# Reading a two-helix minibinder against a radical SAM core domain

The target is a radical SAM core domain-containing protein from Bacteroidota, and the sequence shown may be one domain of it. The binder is a 63-residue minibinder that lays two helices against the target. Every structure and every verdict on binding here comes from computation, not from an experiment.

Target sequence: MLFNEIVFGPIHSRRLGNSLGINLLPTHKKLCNFDCVYCECGWNEDTKEIVDLVPQKKDIEKELKEKLILFKENGTIIDSITFSGNGEPTLHPEFCEIIDMVVQYRNLYAPKAKISVLSNATNLLKDDIFNALHKIDNPILKLDSANPEMFYAISKANPKLISLEKVKEKLILFGKDAIMQTLLLRGENDGQIIDNTTQEEFSAWLEVVKKVKPRMVMLYAIDRVTPESNLEKLSIEELETFAQKVRALGIETKTY

Starting binder sequence: QYNFDLSWLDEDDQRQFYDYFRYSYAEYKAQKGGDNVTEEDYEEFAESFQRTYRRFKRALDGN

Predicted starting complex, target first:
């Protein structure tokens, strides 16, 4: 018998406070259009039916409503309602409708809570997703590298389906409302060097940040390596040296 | 009884983990009927809870 909650928490988050999470993906299977070398969800399974296993909006709505009412009644403070789960939340067929529903229930039951989405930004290419992400408080959008070779090495994205150049273009168009997140790492995966911390890599990434002019940048180091990869954790001191370069652009930057 | 590996969490987060686990397991037991829960059921529930908590916590913290 497995633990199967769609709406999980609240859990304390260093960056988001007391957070109530919504998993739009299958509870025990990953659904993502990336297979990032650092992902805690593991690897995507090769099944065409995984999308049929996503929780329906009706079930998400029921669990969210029940929990928000309970927390309001017992005085539990929720700082953020966060879309985060077993993959990329924008892959849900009803993502836009679910965003609208969550905004409504937040306004009714937890009006001080922020709504946050953690996304790899690839579906910004779809106008309805782009517009839905403007309706929330914290669109936290990932870009781990601005160079194609490193971007695809980290993300394991299919370059025939996902264009880094179009993702960069849409991030720039999204602009100041974005929060950009980037995981800084070094190491090796499958004989390929993984390093987005070189001068060449970070400078190219900074050029994108200059054009996006995001509200904030969040820089992370990996917290745990997988047995299948030789990935290094950056020290807090080193992470701060990269953050200072972003702050020099006048952009608020947090490290985690 | 189940040995969670929580060394990656600070003391406050470990406390939150155990409180949430105990609450979740109590609800699970109530739904199953207390006498119908085996040691294998407990271990499977504990494993899936820990895996879900870790995934969620790391995602929320940006890892």
């Amino acid at each position: 018998m497995l633990f199967n909650e769609i709406v999980f928490g609240p859990i304390h988050s260093r960056r988001l406070g007391n957070s109530l999470g919504i998993n739009l993906l299958p509870t025990h299977k990953k659904l993502c259009n990336f297979d990032c070398v650092y992902c805690e969800c593991g690897w995507n399974e090769d099944t065409k039916e995984i999308v049929d296993l996503v929780p329906q909006k009706k079930d998400i709505e029921k669990e969210l409503k029940e929990k928000l009412i309970l927390f309001k009644e017992n005085g539990t403070i929720i700082d953020s309602i966060t879309f985060s789960g077993n993959g990329e939340p924008t892959l849900h067929p009803e993502f836009c409708e679910i965003i609208d529903m969550v905004v409504q229930y937040r306004n009714l039951y937890a009006p001080k809570a922020k709504i946050s989405v953690l996304s790899n930004a690839t579906n910004l290419l779809k106008d309805d997703i782009f517009n839905a992400l403007h309706k929330i408080d914290n669109p936290i959008l990932k870009l781990d590298s601005a160079n194609p070779e490193m971007f695809y090495a980290i993300s394991k994205a299919n370059p025939k389906l996902i264009s880094l150049e179009k993702v960069k273009e849409k991030l720039i168009l999204f602009g100041k409302d974005a929060i950009m997140q980037t995981l800084l790492l070094r190491g090796e995966n499958d004989g390929q060097i993984i390093d987005n911390t070189t001068q060449e890599e970070f400078s190219a990434w900074l050029e994108v940040v200059k054009k996006v002019k995001p509200r904030m940048v969040m820089l992370y180091a990996i917290d745990r390596v997988t047995p299948e990869s030789n990935l290094e954790k950056l020290s807090i001191e080193e992470l701060e040296t990269f953050a200072q370069k972003v702050r020099a652009l006048g952009i608020e930057t947090k490290t985690y | 009884q189940y040995n969670f590996d929580l060394s990656w969490l600070d003391e406050d987060d470990q406390r939150q983990f155990y409180d949430y686990f105990r609450y979740s397991y109590a609800e699970y037991k109530a739904q199953k009927g207390g006498d119908n829960v085996t040691e294998e059921d407990y271990e499977e529930f504990a494993e899936s809870f820990q895996r879900t908590y870790r995934r969620f916590k790391r995602a929320l913290d940006g890892n």

In the starting model, helix 1 of the binder reaches the target through Gln16, Tyr20, Ser24 and Tyr28. Helix 2 supplies most of the rest, from Glu44 to Asp61. The N-terminal stretch of the target, Met1 to Arg15, runs along both helices, while target residues such as Glu40, Cys41, Ser84 and Asn86 meet the later part of helix 2. This design is the first template. Each variant below is compared with the template of the moment, which changes only when a variant is predicted to bind better.

## The later turns of helix 2 and the tail

Are Lys57→Phe and Gly62→Ala, made together, favourable or unfavourable for binding?

Unfavourable: the variant is predicted to bind worse, and the template stays. Lys57, on helix 2, uses its side chain to hydrogen-bond the backbone of the target's His12. Phe57 packs on Ile11 instead. Position 62, in the tail, has only marginal contacts either way. A likely reason is that Phe cannot replace the lysine's hydrogen bond, though the pair was not separated.

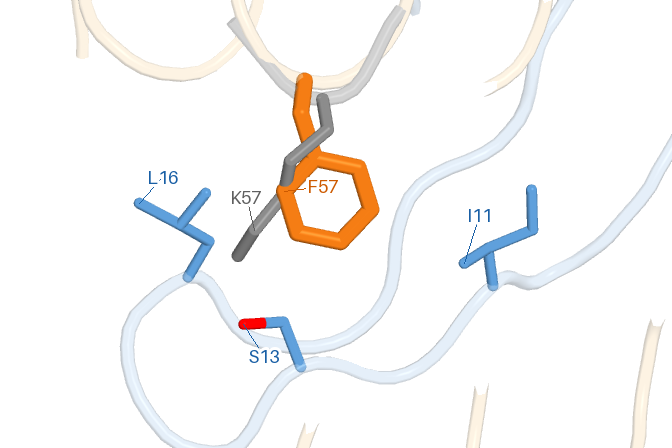
Close-up of Lys57→Phe, with the old binder laid onto the new pose, the old side chain in gray, the new one in orange and target residues Ile11, Ser13 and Leu16 in blue. The close-ups each come from a single predicted structure, whose polar contacts are dashed; the text counts only contacts that most of the models share.

Is predicted binding preserved, improved or reduced following Phe56→Tyr?

Preserved, or close to it, so the template does not change. Phe56 sits on helix 2 against the target's Phe8, Ile11, Gly21 and Ser84. Tyr56 keeps Phe8 and Gly21, gives up the other two, and hydrogen-bonds the backbone of Glu5, Ile6 and Asn23. The added polar contacts may roughly pay for the lost packing.

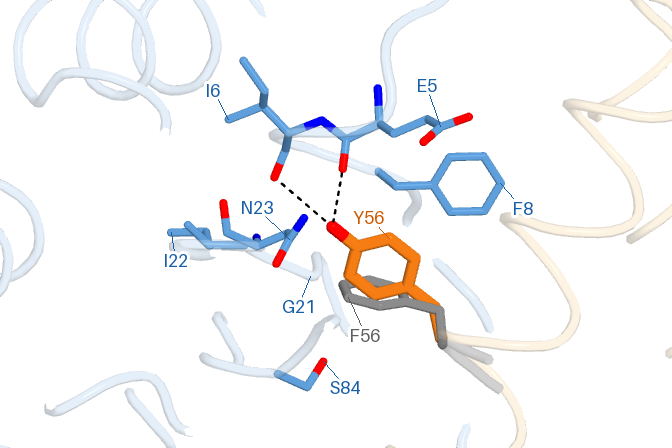
Close-up of Phe56→Tyr with target residues Glu5, Ile6, Phe8, Gly21, Ile22, Asn23 and Ser84.

Would Arg55→Ala together with Phe56→Gln hurt how this binder sticks to the target?

No, the prediction shows no real effect, and the template stays. Arg55 begins with packing on the target's Cys41, Gly85 and Asn86 and a hydrogen bond to Asn86; Ala55 has no lasting contact. Gln56 keeps only Phe8 from the old phenylalanine's set. Elsewhere, the binder's Gln16 gains a hydrogen bond to Asn18. The contacts do not explain why so much can be lost at so little predicted cost.

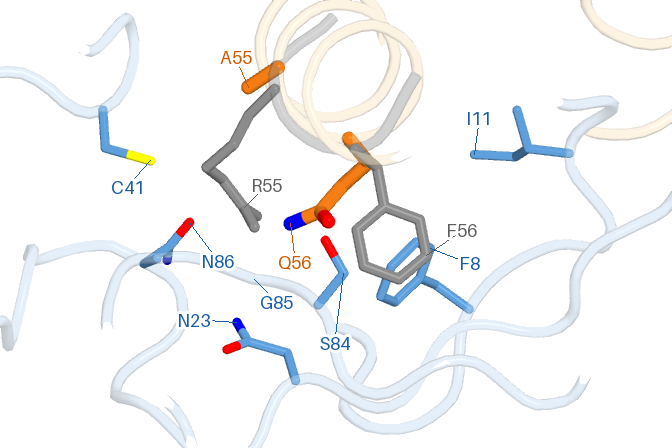
Close-up of Phe56→Gln and Arg55→Ala with target residues Phe8, Ile11, Asn23, Cys41, Ser84, Gly85 and Asn86.

Suppose Ala59→Leu and Leu60→Tyr go into the template. Gain, loss or no real change in binding?

A large predicted loss; the template stays. Leu60 packs among the target's Ile11, Ser13, Ser19 and Thr82, while the backbone of both binder residues hydrogen-bonds the target around Arg15. The variant has no reliably modelled placement, so its new contacts cannot be read. Two larger side chains, one of them bringing a hydroxyl into a largely nonpolar spot, may simply not fit, but which one matters more is unknown.

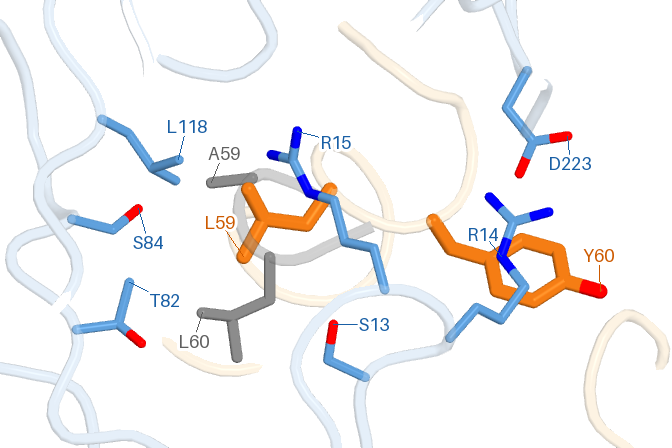
Close-up of Leu60→Tyr and Ala59→Leu, with the variant laid onto the earlier design's pose and target residues Ser13, Arg14, Arg15, Thr82, Ser84, Leu118 and Asp223.

Is Asn63→Leu, in the tail, favourable or unfavourable for binding?

Neither; it looks neutral in the prediction, and the template is kept. Asn63 only grazes the target's Tyr220, Ala221 and Asp223. Leu63 packs on Leu16, Ile140 and Met218, and its backbone hydrogen-bonds Lys254. At the same time Gln16 loses its bond to the backbone of Pro10, and Arg55 and Phe56 each lose a packing contact. The new greasy contacts may be offset by these losses.

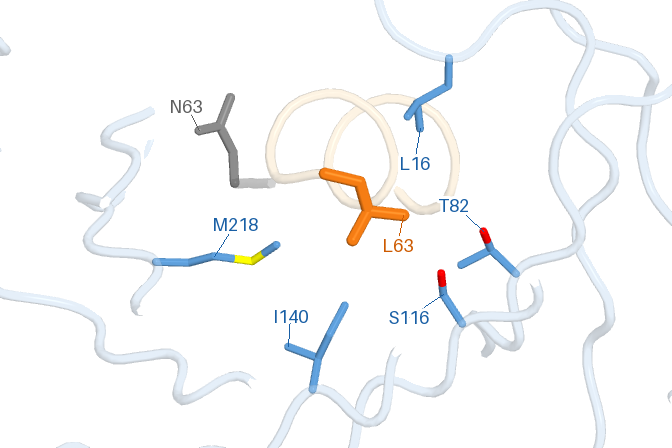
Close-up of Asn63→Leu, with the old binder laid onto the new pose and target residues Leu16, Thr82, Ser116, Ile140 and Met218.

## The middle of helix 2

Is predicted binding preserved, improved or reduced following Phe56→Gln and Ala59→Ile?

Improved, by a plain margin, and this variant becomes the new template. Gln56 still packs on the target's Phe8 and now hydrogen-bonds Ser84, both side chain and backbone. Ile59 keeps the backbone hydrogen bond to Arg15 that Ala59 made. Polar Gln suits polar Ser84, which may help, but the two mutations arrive together and neither can be credited alone.

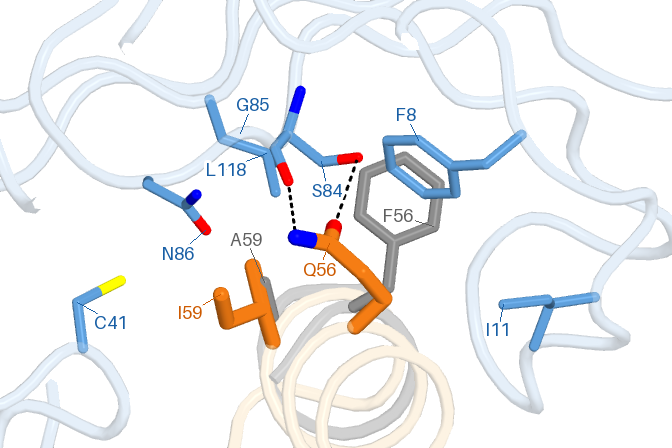
Close-up of Phe56→Gln and Ala59→Ile with target residues Phe8, Ile11, Cys41, Ser84, Gly85, Asn86 and Leu118.

Would Thr52→Asn hurt how this binder sticks to the target?

No, it is predicted to help, again by a plain margin, and it is carried forward into the template. Thr52 packs on the target's Phe3, and so does Asn52. Ser24 loses its packing on Phe3, and Gln56 loses its hydrogen bond to the side chain of Ser84. Nothing in these contacts accounts for the gain, so the cause stays open.

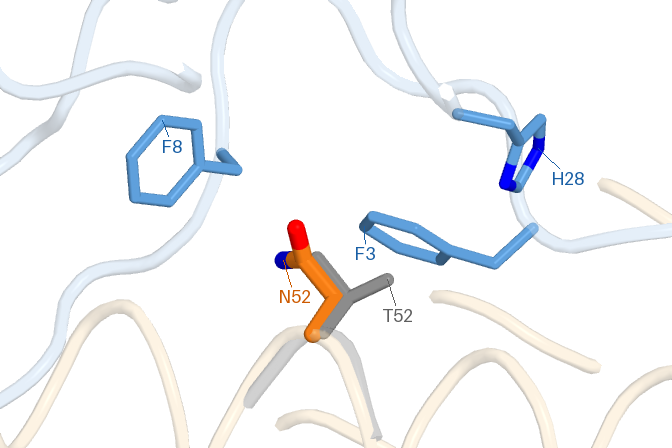
Close-up of Thr52→Asn with target residues Phe3, Phe8 and His28.

Say Ile59→Ala is now built into the template. Gain, loss or no real change?

A large predicted loss; the template keeps Ile59. In the current template Ile59 packs on the target's Glu40 as well as making its backbone hydrogen bond to Arg15. Ala59 keeps that bond but not the packing, and the neighbouring Arg55 also lets go of Glu40. The likely reason is lost side-chain bulk. This single mutation shows that Ile59 matters in this template.

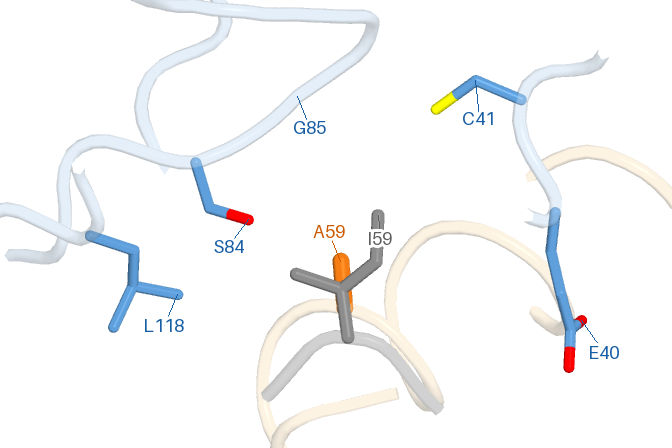
Close-up of Ile59→Ala with target residues Glu40, Cys41, Ser84, Gly85 and Leu118.

## Helix 1 and the last turn of helix 2

Is Tyr20→Leu favourable or unfavourable for binding?

Unfavourable, and strongly so in the prediction, so the template stays. Tyr20, on helix 1, packs on the target's Phe3, Glu5, Phe8 and Gly9, and hydrogen-bonds both Glu5 and the backbone of Gly9. Leu20 keeps only the packing on Phe8 and Gly9. Leucine has no hydroxyl and no ring, which probably explains much of the loss.

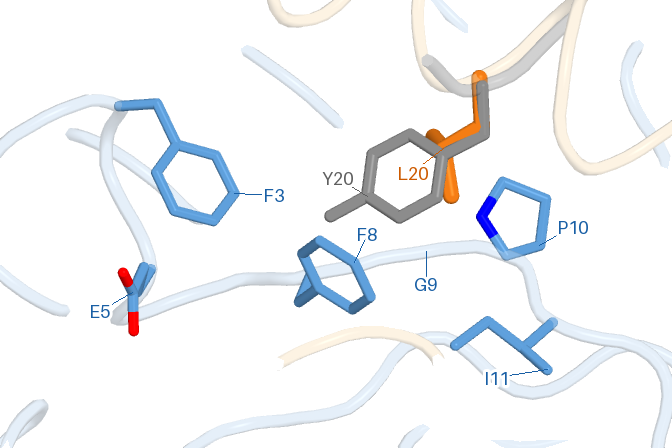
Close-up of Tyr20→Leu with target residues Phe3, Glu5, Phe8, Gly9, Pro10 and Ile11.

Is predicted binding preserved, improved or reduced following Arg58→Glu and Ile59→Val?

Reduced, by a plain margin; the template is unchanged. Arg58 packs on the target's Glu40, and Glu58 still touches it. Val59 keeps the backbone hydrogen bond to Arg15 but loses the packing on Glu40. Placing a negative charge beside Glu40 is a plausible cost, as is the smaller side chain at 59, and this variant cannot divide the blame.

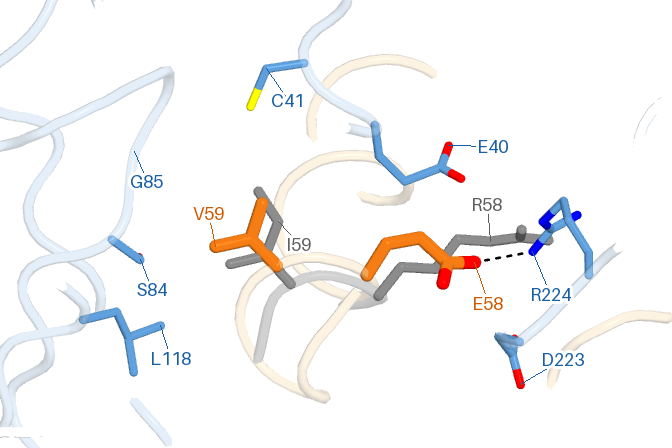
Close-up of Ile59→Val and Arg58→Glu with target residues Glu40, Cys41, Ser84, Gly85, Leu118, Asp223 and Arg224.

Would Asp61→Asn hurt how this binder sticks to the target?

Yes, it is predicted to hurt badly, and the template keeps Asp61. Near the end of helix 2, Asp61 packs on the target's Arg14 and hydrogen-bonds its backbone. Asn61 holds that hydrogen bond and adds one to Ser13, yet loses the packing on Arg14. Since the two side chains are close in size, the missing negative charge beside Arg14 is the likeliest reason.

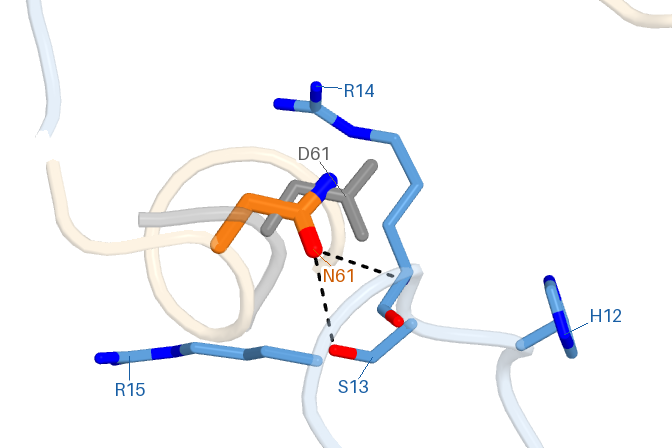
Close-up of Asp61→Asn with target residues His12, Ser13, Arg14 and Arg15.

Suppose Asp13→Leu and Gln16→Met are introduced on helix 1. Gain, loss or no real change?

A plain predicted loss, and the template stays. Asp13 hardly meets the target, whereas Leu13 packs on His12. Gln16 packs on Ile11 and hydrogen-bonds Asn18 and the backbone of Pro10 and His12. Met16 packs on all four residues but makes none of those bonds. More packing apparently does not make up for the lost polar contacts, though the two mutations are not separated.

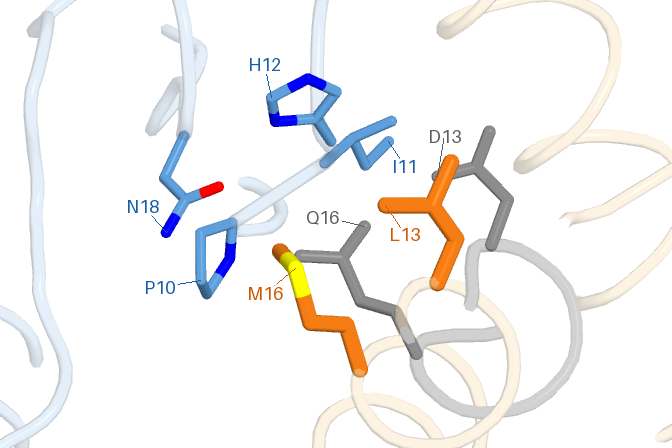
Close-up of Gln16→Met and Asp13→Leu with target residues Pro10, Ile11, His12 and Asn18.

## Along helix 2 and back to helix 1

Are Glu44→Asp and Phe45→Tyr, at the start of helix 2, favourable or unfavourable for binding?

Neither; predicted binding is about the same, and the template is kept. Glu44 packs on the target's Leu2 and hydrogen-bonds the backbone of Met1. The shorter Asp44 loses that bond and hardly reaches Leu2. Tyr45 keeps Phe45's packing on Phe3 and adds Leu2. The gain at one position may balance the loss at the other.

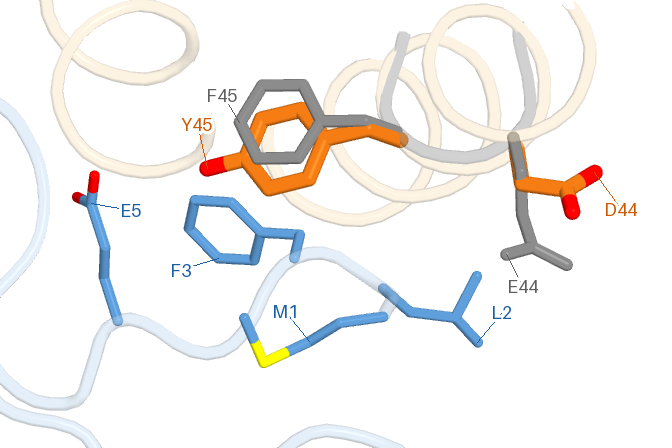
Close-up of Phe45→Tyr and Glu44→Asp with target residues Met1, Leu2, Phe3 and Glu5.

Is predicted binding preserved, improved or reduced following Phe49→Leu and Arg55→His?

Reduced, by a large margin, so the template stays. Yet the local contacts hold: Leu49 packs on the target's Phe3 as Phe49 does, and His55 keeps Arg55's packing on Glu40 and Cys41 and its hydrogen bond to Asn86. The changes lie on helix 1, where Tyr20 loses Phe3 and Glu5 as packing partners and Gln16 loses the backbone of Pro10. Those losses may contribute, but the contacts do not show which mutation causes them.

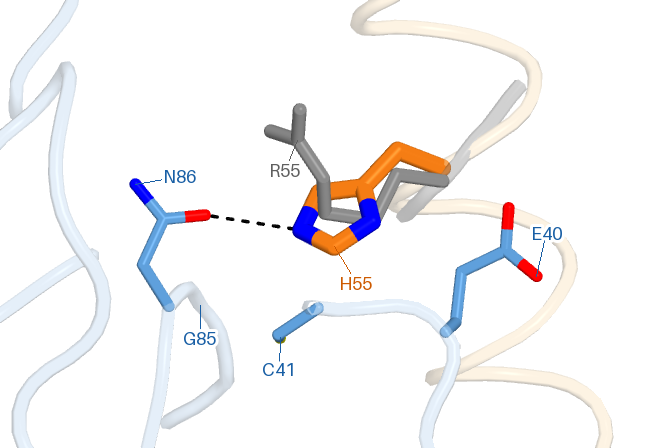
Close-up of Arg55→His with target residues Glu40, Cys41, Gly85 and Asn86.

Would Ser48→Tyr hurt how this binder sticks to the target?

Yes, a plain loss is predicted, and the template keeps Ser48. This small helix 2 residue packs on the target's Leu2 and hydrogen-bonds the backbone of Phe3. Tyr48 preserves that bond and packs on Phe3 and His28, but gives up Leu2. Meanwhile Tyr20 loses Phe3, and Ser24 loses its hydrogen bond to Glu5. The larger side chain may be disturbing a close fit.

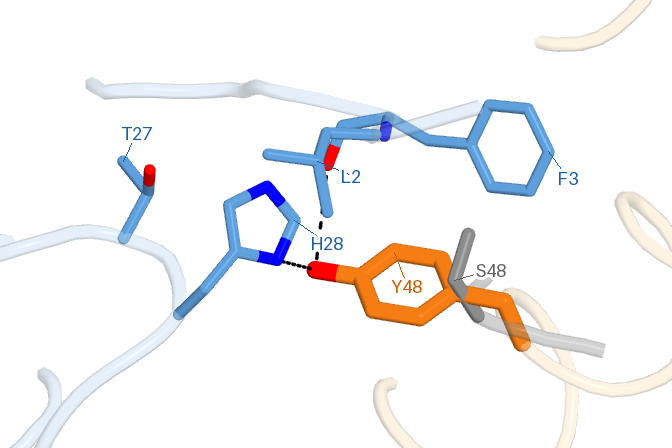
Close-up of Ser48→Tyr with target residues Leu2, Phe3, Thr27 and His28.

Say Tyr20→Leu is combined with Arg58→Phe. Gain, loss or no real change?

A large predicted loss; the template is not replaced. Leu20 again keeps Phe8 and Gly9 but none of the tyrosine's hydrogen bonds. Phe58 packs on the target's Glu40 and Asp223. Tyr20→Leu alone already carries a large predicted loss, so the missing tyrosine probably dominates here too. The separate effect of Phe58 is unknown.

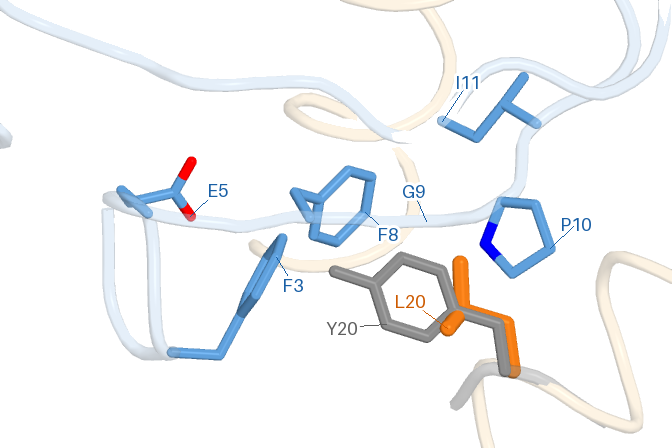
Close-up of Tyr20→Leu with target residues Phe3, Glu5, Phe8, Gly9, Pro10 and Ile11.

## The whole interface

The best design is therefore the starting sequence with Thr52→Asn, Phe56→Gln and Ala59→Ile. It is predicted to bind far better than the start.

Final binder sequence: QYNFDLSWLDEDDQRQFYDYFRYSYAEYKAQKGGDNVTEEDYEEFAESFQRNYRRQKRILDGN

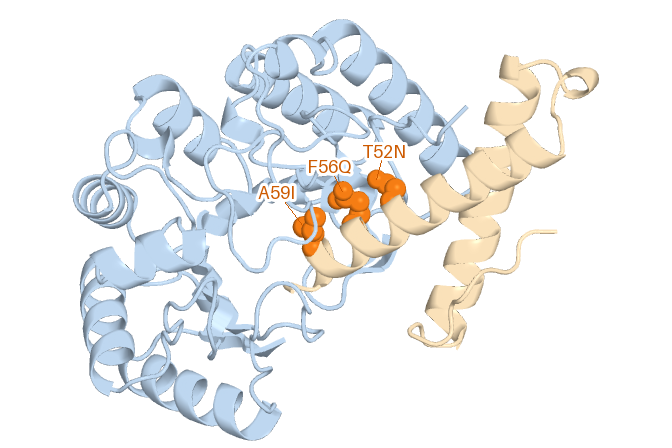
The whole final complex, with the target in pale blue, the binder in pale orange and the side chains that differ from the start as orange spheres.

## What this target wants from a binder

The predictions favor a tyrosine at position 20, where a ring and a hydroxyl serve the target's Phe3, Phe8, Glu5 and Gly9 together. They favor an acid at 61, beside Arg14, and a bulky aliphatic side chain at 59; isoleucine clearly beats alanine in the final template, while valine was tried only alongside another mutation.

Polar side chains look useful at 16 and 57, where they hydrogen-bond the target's exposed backbone, although both positions were tested in pairs. A small residue suits 48. Leucine at 60 fits its mostly nonpolar surroundings, but its replacement was also paired. Asparagine at 52 is favored without a clear reason, and glutamine at 56 does well alongside Ile59.

Other positions are more forgiving: tyrosine at 56 and leucine at 63 change little, as does the conservative pair at 44 and 45. The roles of 49 and 55 remain unsettled.

What to avoid, then, is trading hydrogen bonds for grease along the target's N-terminal strand, adding bulk at 48, or removing the negative charge near Arg14. Added negative charge near Glu40 is also suspect, though less certainly so.